The target is a bacterial acyltransferase.

Target sequence: MHRVYLDTEGADGFIEIGERVYIGTACLLHGHKGLVIGADSLLAQNITITPYSHIFEDPDKPIIAQGGHTRMVTIGRDCYLGMSVTVLYSADIGDGAVIGSGAVVVKPVPPYSVAVGVPAKVIRSRGRQVGGPASREG
Starting binder sequence: MSRVEIKNLTPEEARRIKEDVKDLADRARVEGTTLVVELSDERYDEFINEALRAIQRHVHGGRPIIRNKGGPVVIRVARQ

Folding the sequences together gives this model.
Amino acid sequence: MHRVYLDTEGADGFIEIGERVYIGTACLLHGHKGLVIGADSLLAQNITITPYSHIFEDPDKPIIAQGGHTRMVTIGRDCYLGMSVTVLYSADIGDGAVIGSGAVVVKPVPPYSVAVGVPAKVIRSRGRQVGGPASREG
Amino acid sequence: MSRVEIKNLTPEEARRIKEDVKDLADRARVEGTTLVVELSDERYDEFINEALRAIQRHVHGGRPIIRNKGGPVVIRVARQ
């Protein structure tokens, strides 16, 4: 059985969802140190927000015995995350950002940026009006 | 079997949300400022989405804060 998984294990865990947020089916949303999703954001289907990264730096111990890192993840307001996007605990999504389908976000994405790929890279601004004629980047 | 508690509602808000989600629930009842729902695990995902939409529909400025620690899923509606 596949659920929309809203997991908040840990003493400080929670998931806060702003007004008019849409969450598609089959999302796995973890908020072990908190997950905040700002108003008007659209999460498509199969979004994964990871809670945790295991520490694996000591090759003489099993990875499961080395603990891990977690932190609060923020998705800003008026964001669009395409289908099957993965957001690592190490990345926040700035207000108004657009994340292309299938992208893996490993670093923070600035506001009003369009980021795509694995790992996600910013490829342009979201069409926020900038001074002068539209930029022509190839 | 899953149990979800939606807290910090007015009684009217709880009643309206109950009406929106009752078809997904095995049991739903209003206890003061809390809507308590019991449902099959198979309906949980659909229920959560419909509950979030119902909160958005009926609670102006409401921000659901969800805690799921292995017991009942608690959705507390915060307001600005």
């Amino acid at each position: 059985m596949h659920r929309v998984y809203l997991d908040t294990e840990g003493a400080d865990g929670f998931i806060e969802i702003g007004e008019r947020v849409y969450i598609g089916t089959a999302c796995l949303l973890h908020g072990h140190k908190g997950l905040v999703i700002g108003a008007d954001s659209l999460l498509a289907q199969n979004i994964t927000i990871t809670p945790y990264s295991h520490i694996f730096e000591d090759p003489d111990k099993p990875i499961i015995a080395q603990g891990g890192h977690t932190r609060m993840v923020t998705i800003g307001r008026d964001c669009y995350l395409g289908m099957s996007v993965t957001v690592l605990y190490s990345a926040d999504i700035g207000d108004g950002a657009v994340i292309g389908s299938g992208a893996v976000v490993v670093k923070p994405v600035p506001p009003y940026s369009v980021a795509v790929g694995v790992p996600a890279k910013v490829i342009r601004s979201r069409g926020r009006q900038v001074g002068g004629p539209a930029s022509r980047e190839g | 079997m899953s149990r979800v508690e939606i807290k910090n509602l007015t009684p009217e808000e709880a009643r309206r949300i109950k009406e929106d989600v009752k078809d997904l629930a095995d049991r739903a009842r209003v206890e003061g400022t809390t809507l308590v729902v019991e449902l099959s695990d198979e309906r949980y995902d659909e229920f959560i989405n419909e509950a979030l939409r119902a909160i958005q529909r009926h609670v102006h400025g409401g921000r659901p804060i969800i805690r799921n620690k292995g017991g009942p899923v608690v959705i507390r509606v915060a307001r600005q």

Every structure here is modelled, and each effect on binding is likewise computed, not measured, judged from how a structure prediction model scored the interface.

### E42N + D45L + I48M

The first candidate changes three residues on the binder's second helix. In the starting design, which serves as the first reference, E42 has no steady contact with the target. D45 lies against target R3, and its side chain hydrogen-bonds to the backbone of target R3 and V4. I48 rests on target L6. Together, the mutations are predicted to weaken binding, and the reference stays. The model gives no reliable placement for the new side chains. Leucine cannot replace the hydrogen bonds or the negative charge that D45 offers beside the positively charged R3, which may contribute, though the three changes cannot be separated.

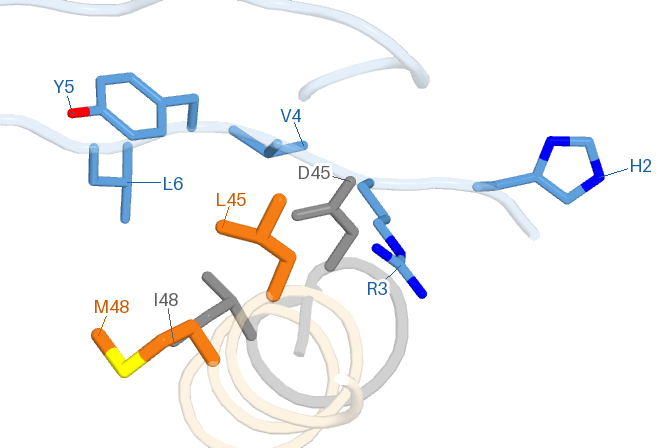
D45L and I48M near target residues H2, R3, V4, Y5 and L6, with the old side chains in gray, the new ones in orange and the target in blue. Dashes in these pictures mark polar contacts in a single prediction; some don't hold up in repeat predictions, and the text doesn't count them.

### E42K + R63E

This candidate reverses two charges. E42 on helix 2 is again without a steady partner, while R63, at the start of the binder's fourth strand, forms a salt bridge with target E16. The pair is predicted to be deleterious, so the reference is kept. No trustworthy pose emerges for either new residue. A likely reason is that E63 would set a negative charge near the negative E16, losing the salt bridge and inviting repulsion. E42K may also play a part.

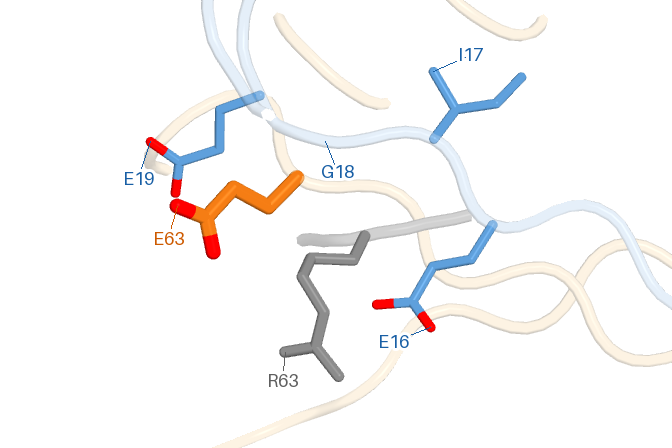
R63E, laid onto the earlier design's pose, near target residues E16, I17, G18 and E19.

### P64S + R67M + N68F

Three neighbors on strand 4 change here. P64 pairs with target I17 through backbone hydrogen bonding and also lies against it. R67 covers target F14, and the backbone of N68 hydrogen-bonds to target T8. The candidate is predicted to be neutral, about level with the reference, which remains in place. S64 keeps the backbone pairing but not the side-chain contact, M67 only grazes F14, and F68 rests on T8. Elsewhere, binder I66 loses its contact with target L6, and K69 its hydrogen bond to the backbone of G10. Gains and losses may offset one another, but the contacts do not settle it.

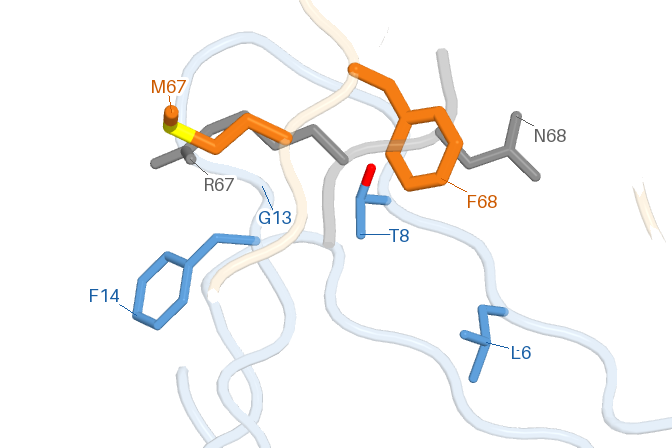
R67M and N68F near target residues L6, T8, G13 and F14.

### D41Q + I65W

D41, on helix 2, lightly touches target R3, and I65, on strand 4, sits against target E16. Replacing them with glutamine and tryptophan is predicted to diminish binding; the reference is unchanged. Neither new residue settles into a dependable position. Tryptophan is much larger than isoleucine and may not fit the space beside E16, while D41Q removes a negative charge near R3. Either could be responsible.

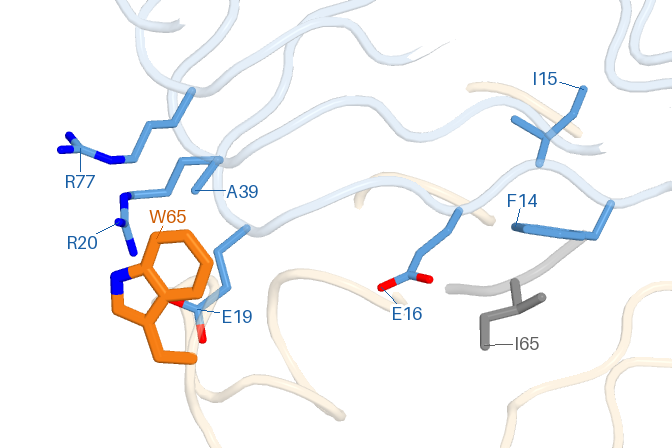
I65W, laid onto the earlier design's pose, near target residues F14, I15, E16, E19, R20, A39 and R77.

### S2A

A single mutation tests S2, on the binder's first strand, where the serine makes only slight contact with target R3. Its effect is predicted to be neutral, and the reference stands. A2 has no steady contact with the target. Since serine contributes little here, losing its small polar group probably costs little.

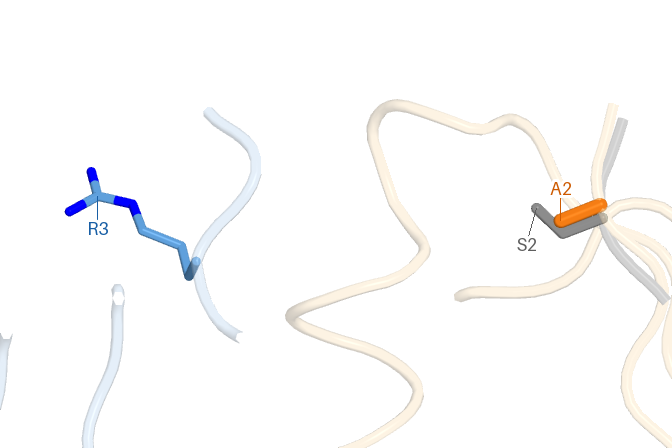
S2A near target residue R3.

### G62K + I66V

G62 lies in the loop leading into strand 4 and lightly touches target E19. I66, within that strand, rests on target L6 and I17 and pairs with the backbone of I15. Changing both is predicted to weaken binding greatly, so neither mutation is carried forward. The interface is no longer placed with any confidence. Valine is smaller than isoleucine and may fill the space by L6 and I17 less well, but the lysine in the loop could equally be at fault.

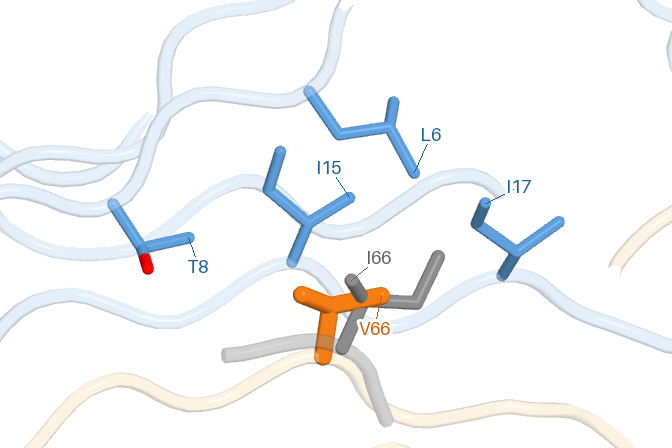
I66V near target residues L6, T8, I15 and I17.

### P64I

Here P64 changes alone. In the reference, this strand residue pairs with the backbone of target I17 and also lies against its side chain. The mutation is predicted to boost binding greatly, and P64I becomes part of the new reference. I64 keeps the backbone pairing, though without a steady side-chain contact to I17. Nearby, binder R63 now rests on target E16, while K69 gives up its hydrogen bond to the backbone of G10. These shifts do not explain so large a gain. Isoleucine is generally at home in strands, which may help.

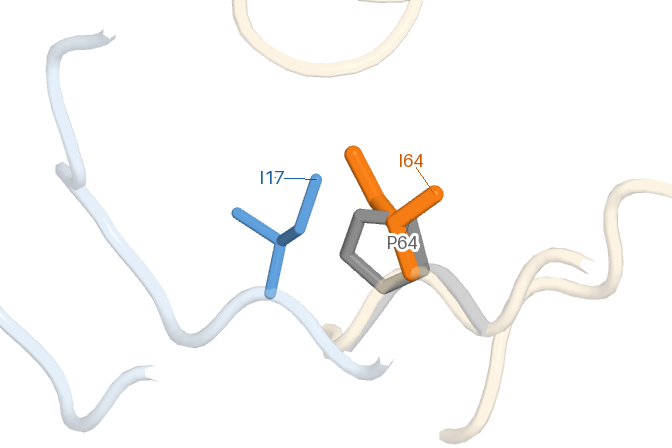
P64I near target residue I17.

### Q56A + R67K

In the new reference, the side chain of Q56, on helix 2, hydrogen-bonds to the backbone of target V21. That of R67, on strand 4, does the same with G13 and also covers F14. The double mutation is predicted to be strongly deleterious, and the reference holds. The binder shifts on the target. A56 only brushes E19 and R20, and K67 makes slight contacts with T8, G10, A11 and G13. Binder S2 and Y44 gain contacts around R3 and V4, but I48 loses L6, N49 loses V4 and K69 loses its hydrogen bond to the backbone of A11. Alanine is too short and nonpolar to replace glutamine's hydrogen bond, a plausible part of the loss alongside the change at R67.

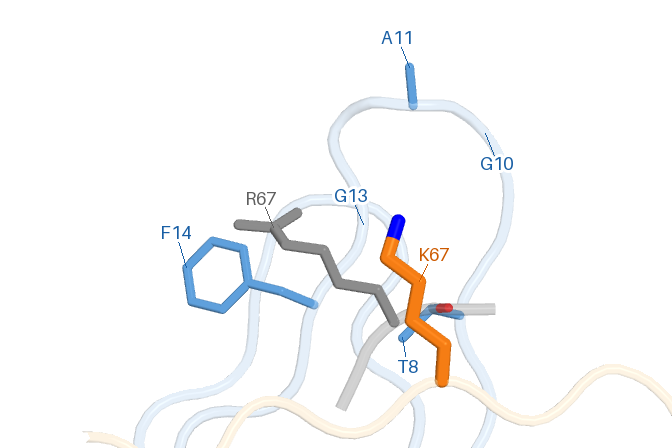
R67K near target residues T8, G10, A11, G13 and F14.

### E46V + I64K + I65V

E46, on helix 2, grazes target M1. On strand 4, I64 pairs with the backbone of I17, and I65 lies against E16. Altering all three is predicted to diminish binding severely, and the reference is retained. Yet K64 gains contacts: it keeps the backbone pairing, rests on I17 and hydrogen-bonds to the backbone of G18. V46 has no steady partner, and V65 only skims F14, I15 and E16, perhaps because valine is smaller than isoleucine. Binder I48 and N49 lose L6 and V4, while Q56 trades its hydrogen bond at V21 for contacts with R20. Extra contacts at one position evidently do not guarantee a better prediction.

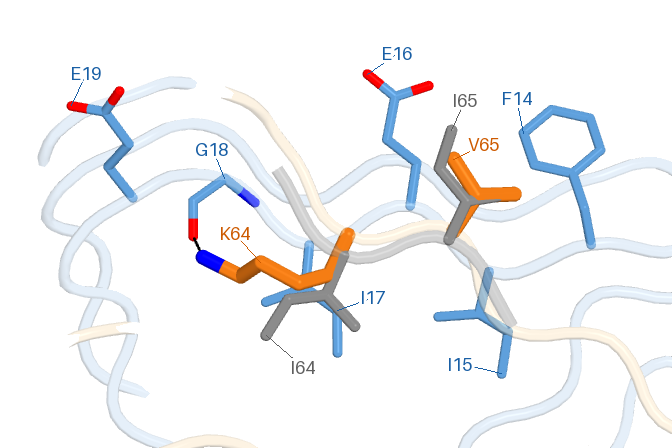
I64K and I65V near target residues F14, I15, E16, I17, G18 and E19.

### E46S + G62Q

Two lightly engaged positions change together: E46, which grazes target M1, and G62, which does the same with E19. The candidate is predicted to weaken binding and does not replace the reference. S46 makes slight contact with R3 instead, and the backbone of Q62 gains a hydrogen bond to E19. The contacts therefore do not explain the result, and nothing shows which mutation matters more.

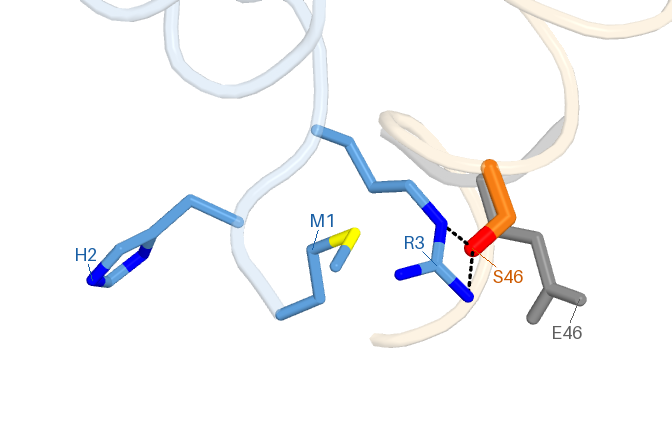
E46S near target residues M1, H2 and R3.

### Q56I + N68H

The side chain of Q56 hydrogen-bonds to the backbone of target V21, and the backbone of N68 to T8. With both residues replaced, binding is predicted to diminish, leaving the reference as it was. The binder adopts a different pose. I56 gains contact with I17, E19 and V21, but H68 has no steady partner. Isoleucine's nonpolar side chain cannot make the hydrogen bond that glutamine made, so added hydrophobic contact may be a poor exchange. N68H may contribute too.

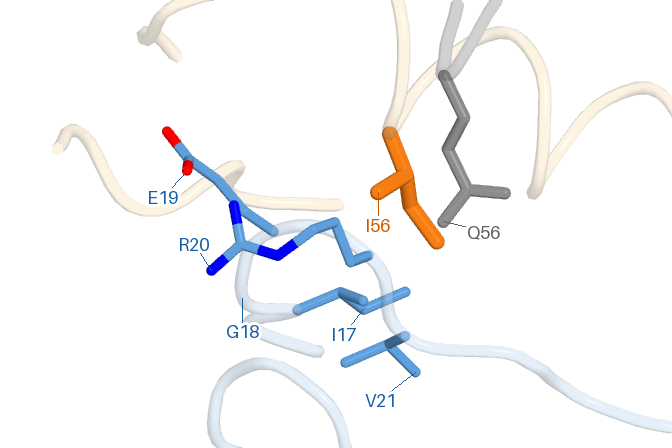
Q56I near target residues I17, G18, E19, R20 and V21.

### G62L + I65V

This candidate puts leucine at G62, the loop residue that touches target E19 lightly, and valine at I65, which rests on E16. It is predicted to be highly deleterious, and the reference survives. The model finds no reliable position for either new residue. Leucine adds nonpolar bulk beside the charged E19, a possible reason, although the smaller valine at 65 may share the blame.

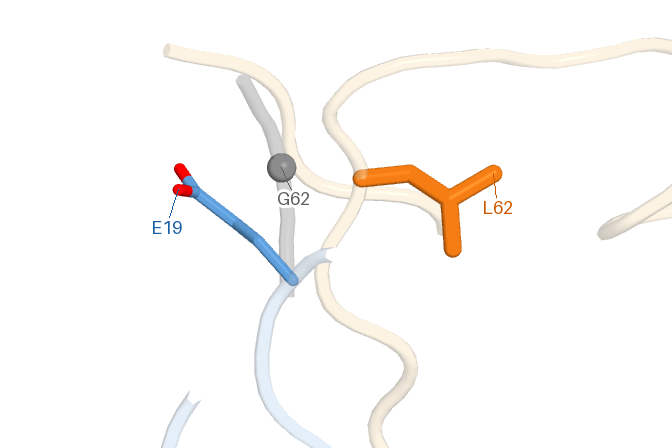
G62L near target residue E19.

### D45F + Q56D + R67A

Three contacting residues change at once. D45 lies against target R3, Q56 hydrogen-bonds through its side chain to the backbone of V21, and R67 does likewise with G13 while covering F14. The combination is predicted to weaken binding greatly, so the reference continues. No confident arrangement of the three remains. The mutations remove D45's charge near R3 and R67's long, polar side chain near F14 and G13, but their separate effects cannot be told apart.

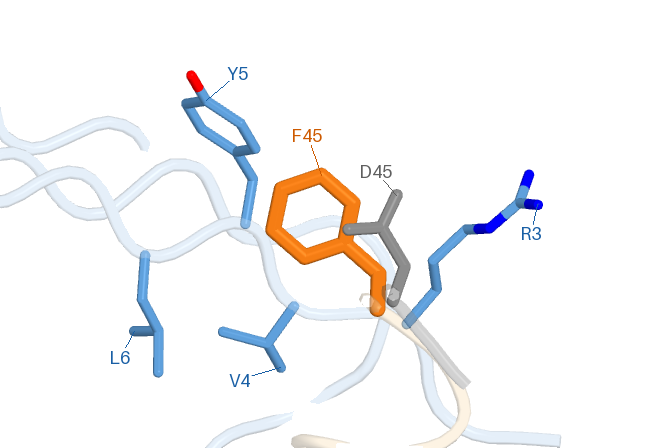
D45F, laid onto the earlier design's pose, near target residues R3, V4, Y5 and L6.

### T33N + N68I + V74T

Neither T33, in a loop, nor V74, on strand 5, steadily touches the target. N68, on strand 4, hydrogen-bonds to T8 through its backbone. The set is predicted to be beneficial, and all three mutations join the reference. I68 keeps the hydrogen bond and adds contact with target L6 and D7. N33 and T74 remain without steady partners. Some helix contacts disappear: D45 with R3, I48 with L6 and L52 with I17. The hydrophobic match between I68 and L6 is a reasonable explanation, but the other two mutations may contribute.

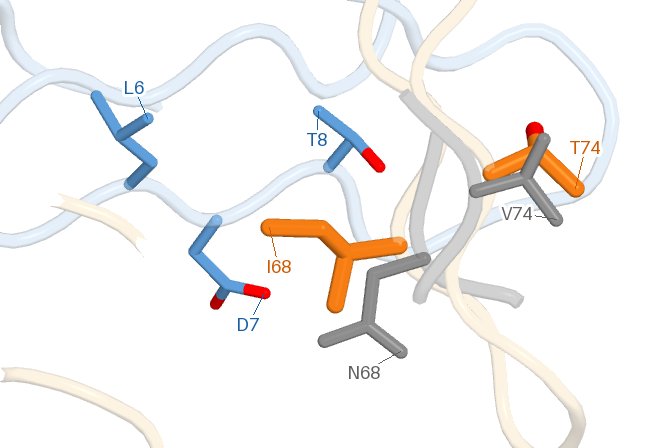
N68I and V74T near target residues L6, D7 and T8.

### D45T + E50K + G61D

In the current reference, D45 and E50, both on helix 2, have no steady target contact, and the loop residue G61 grazes target E19. Changing all three is predicted to cut binding sharply, and none is kept. The new side chains have no dependable placement. D61 would bring a negative charge near the negative E19, a plausible source of repulsion, but the helix mutations could also matter.

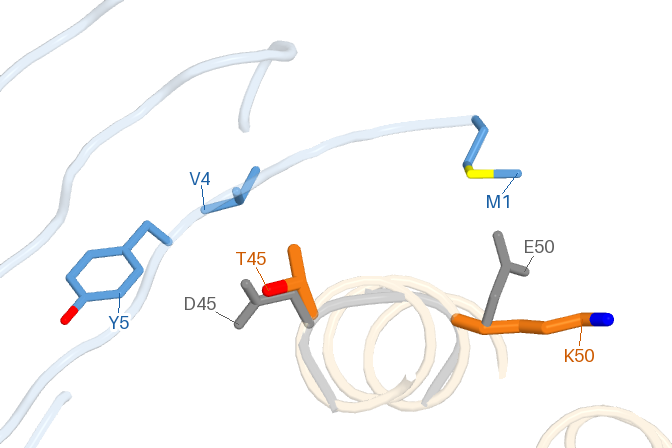
D45T and E50K, laid onto the earlier design's pose, near target residues M1, V4 and Y5.

### K18L + P72F

Both mutations lie away from the target, K18 on helix 1 and P72 on strand 5. The pair is predicted to strengthen binding, and both enter the reference. L18 and F72 still make no steady contact with the target, so the interface offers no direct explanation. The more hydrophobic residues might support the binder's own fold, but that is only an inference.

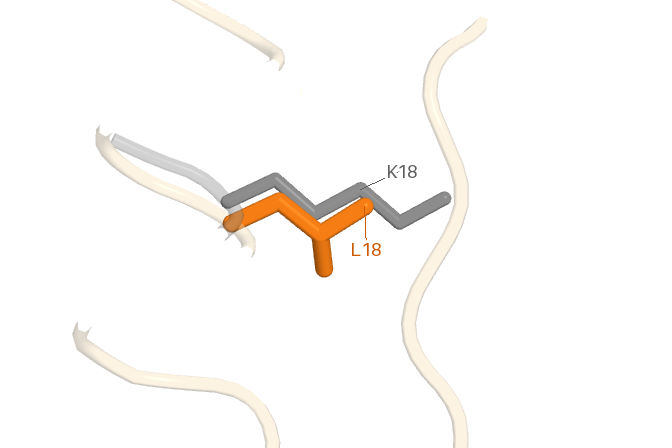
K18L, with no target residue close enough to be drawn.

### Q56D + I64M

Q56 again supplies a side-chain hydrogen bond to the backbone of target V21, and I64 pairs with the backbone of I17. Replacing them together is predicted to be deleterious; the reference keeps both original residues. M64 preserves the pairing and adds side-chain contact with I17, whereas D56 only brushes R20. Aspartate is shorter than glutamine and may fail to reach V21, though I64M is not cleared of blame.

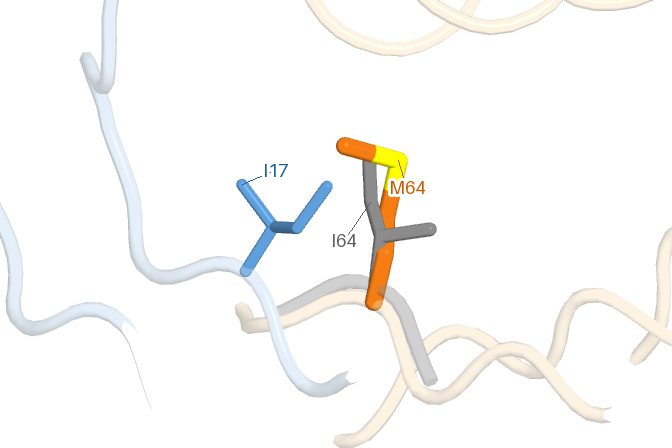
I64M near target residue I17.

### I66L + K69R

On strand 4, I66 pairs with the backbone of target I15, while the side chain of K69 hydrogen-bonds to the backbone of G10. The two mutations are predicted to boost binding, and both are adopted. L66 keeps the pairing and gains contact with L6 and I15. R69 hydrogen-bonds to the backbone of T8, G10, A11 and G13, and to T8's side chain. Binder L52 also reaches L6, and the backbone of G61 hydrogen-bonds to E19, while N49 loses R3. Arginine has more hydrogen-bonding groups than lysine, which probably suits this polar loop, but the share due to I66L is unknown.

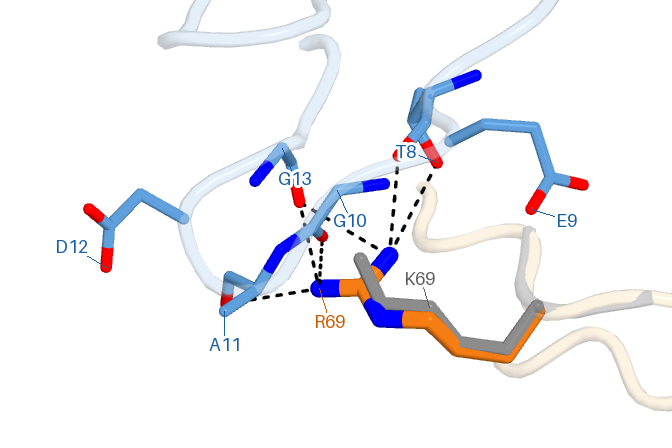
K69R near target residues T8, E9, G10, A11, D12 and G13.

### The best design and what this target wants

This last reference is the overall best. It carries K18L, T33N, P64I, I66L, N68I, K69R, P72F and V74T, and is predicted to bind far more strongly than the starting design.

Final binder sequence: MSRVEIKNLTPEEARRILEDVKDLADRARVEGNTLVVELSDERYDEFINEALRAIQRHVHGGRIILRIRGGFVTIRVARQ

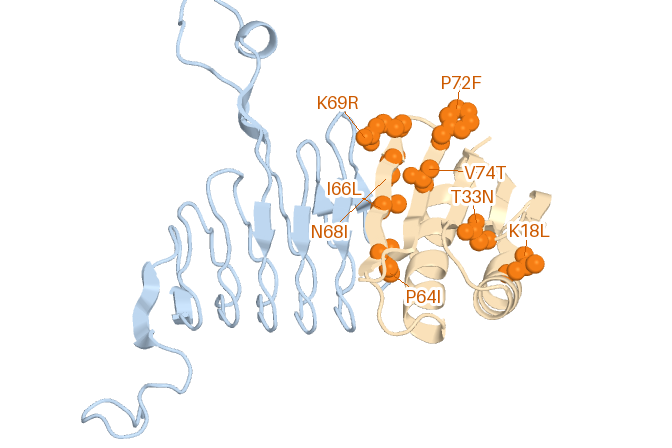
The whole final complex, with the target in pale blue, the binder in pale orange and the side chains that differ from the start as orange spheres.

Strand 4 carries most of the modelled interface. The predictions favor isoleucine at 64, the clearest lesson because P64I was tested alone; lysine and methionine there appear only in weaker candidates, each with other changes. Isoleucine at 65, leucine at 66 and isoleucine at 68 give the strand a hydrophobic character that suits target L6, I15 and F14. Valine at 65 or 66 and tryptophan at 65 appear only in losing combinations.

Charged and polar groups matter at the edges. R63 suits E16, and a negative residue there is best avoided. R67 serves F14, and R69 suits the polar loop from T8 to G13. On helix 2, Q56 is worth keeping for V21: alanine, isoleucine and aspartate all accompany predicted losses. The glycines at 61 and 62, near E19, are also best left alone, since every candidate that changes them does worse.

Most of these lessons come from mutations made together, so they remain tentative. The gain with K18L + P72F also shows that residues away from the target can matter to the prediction.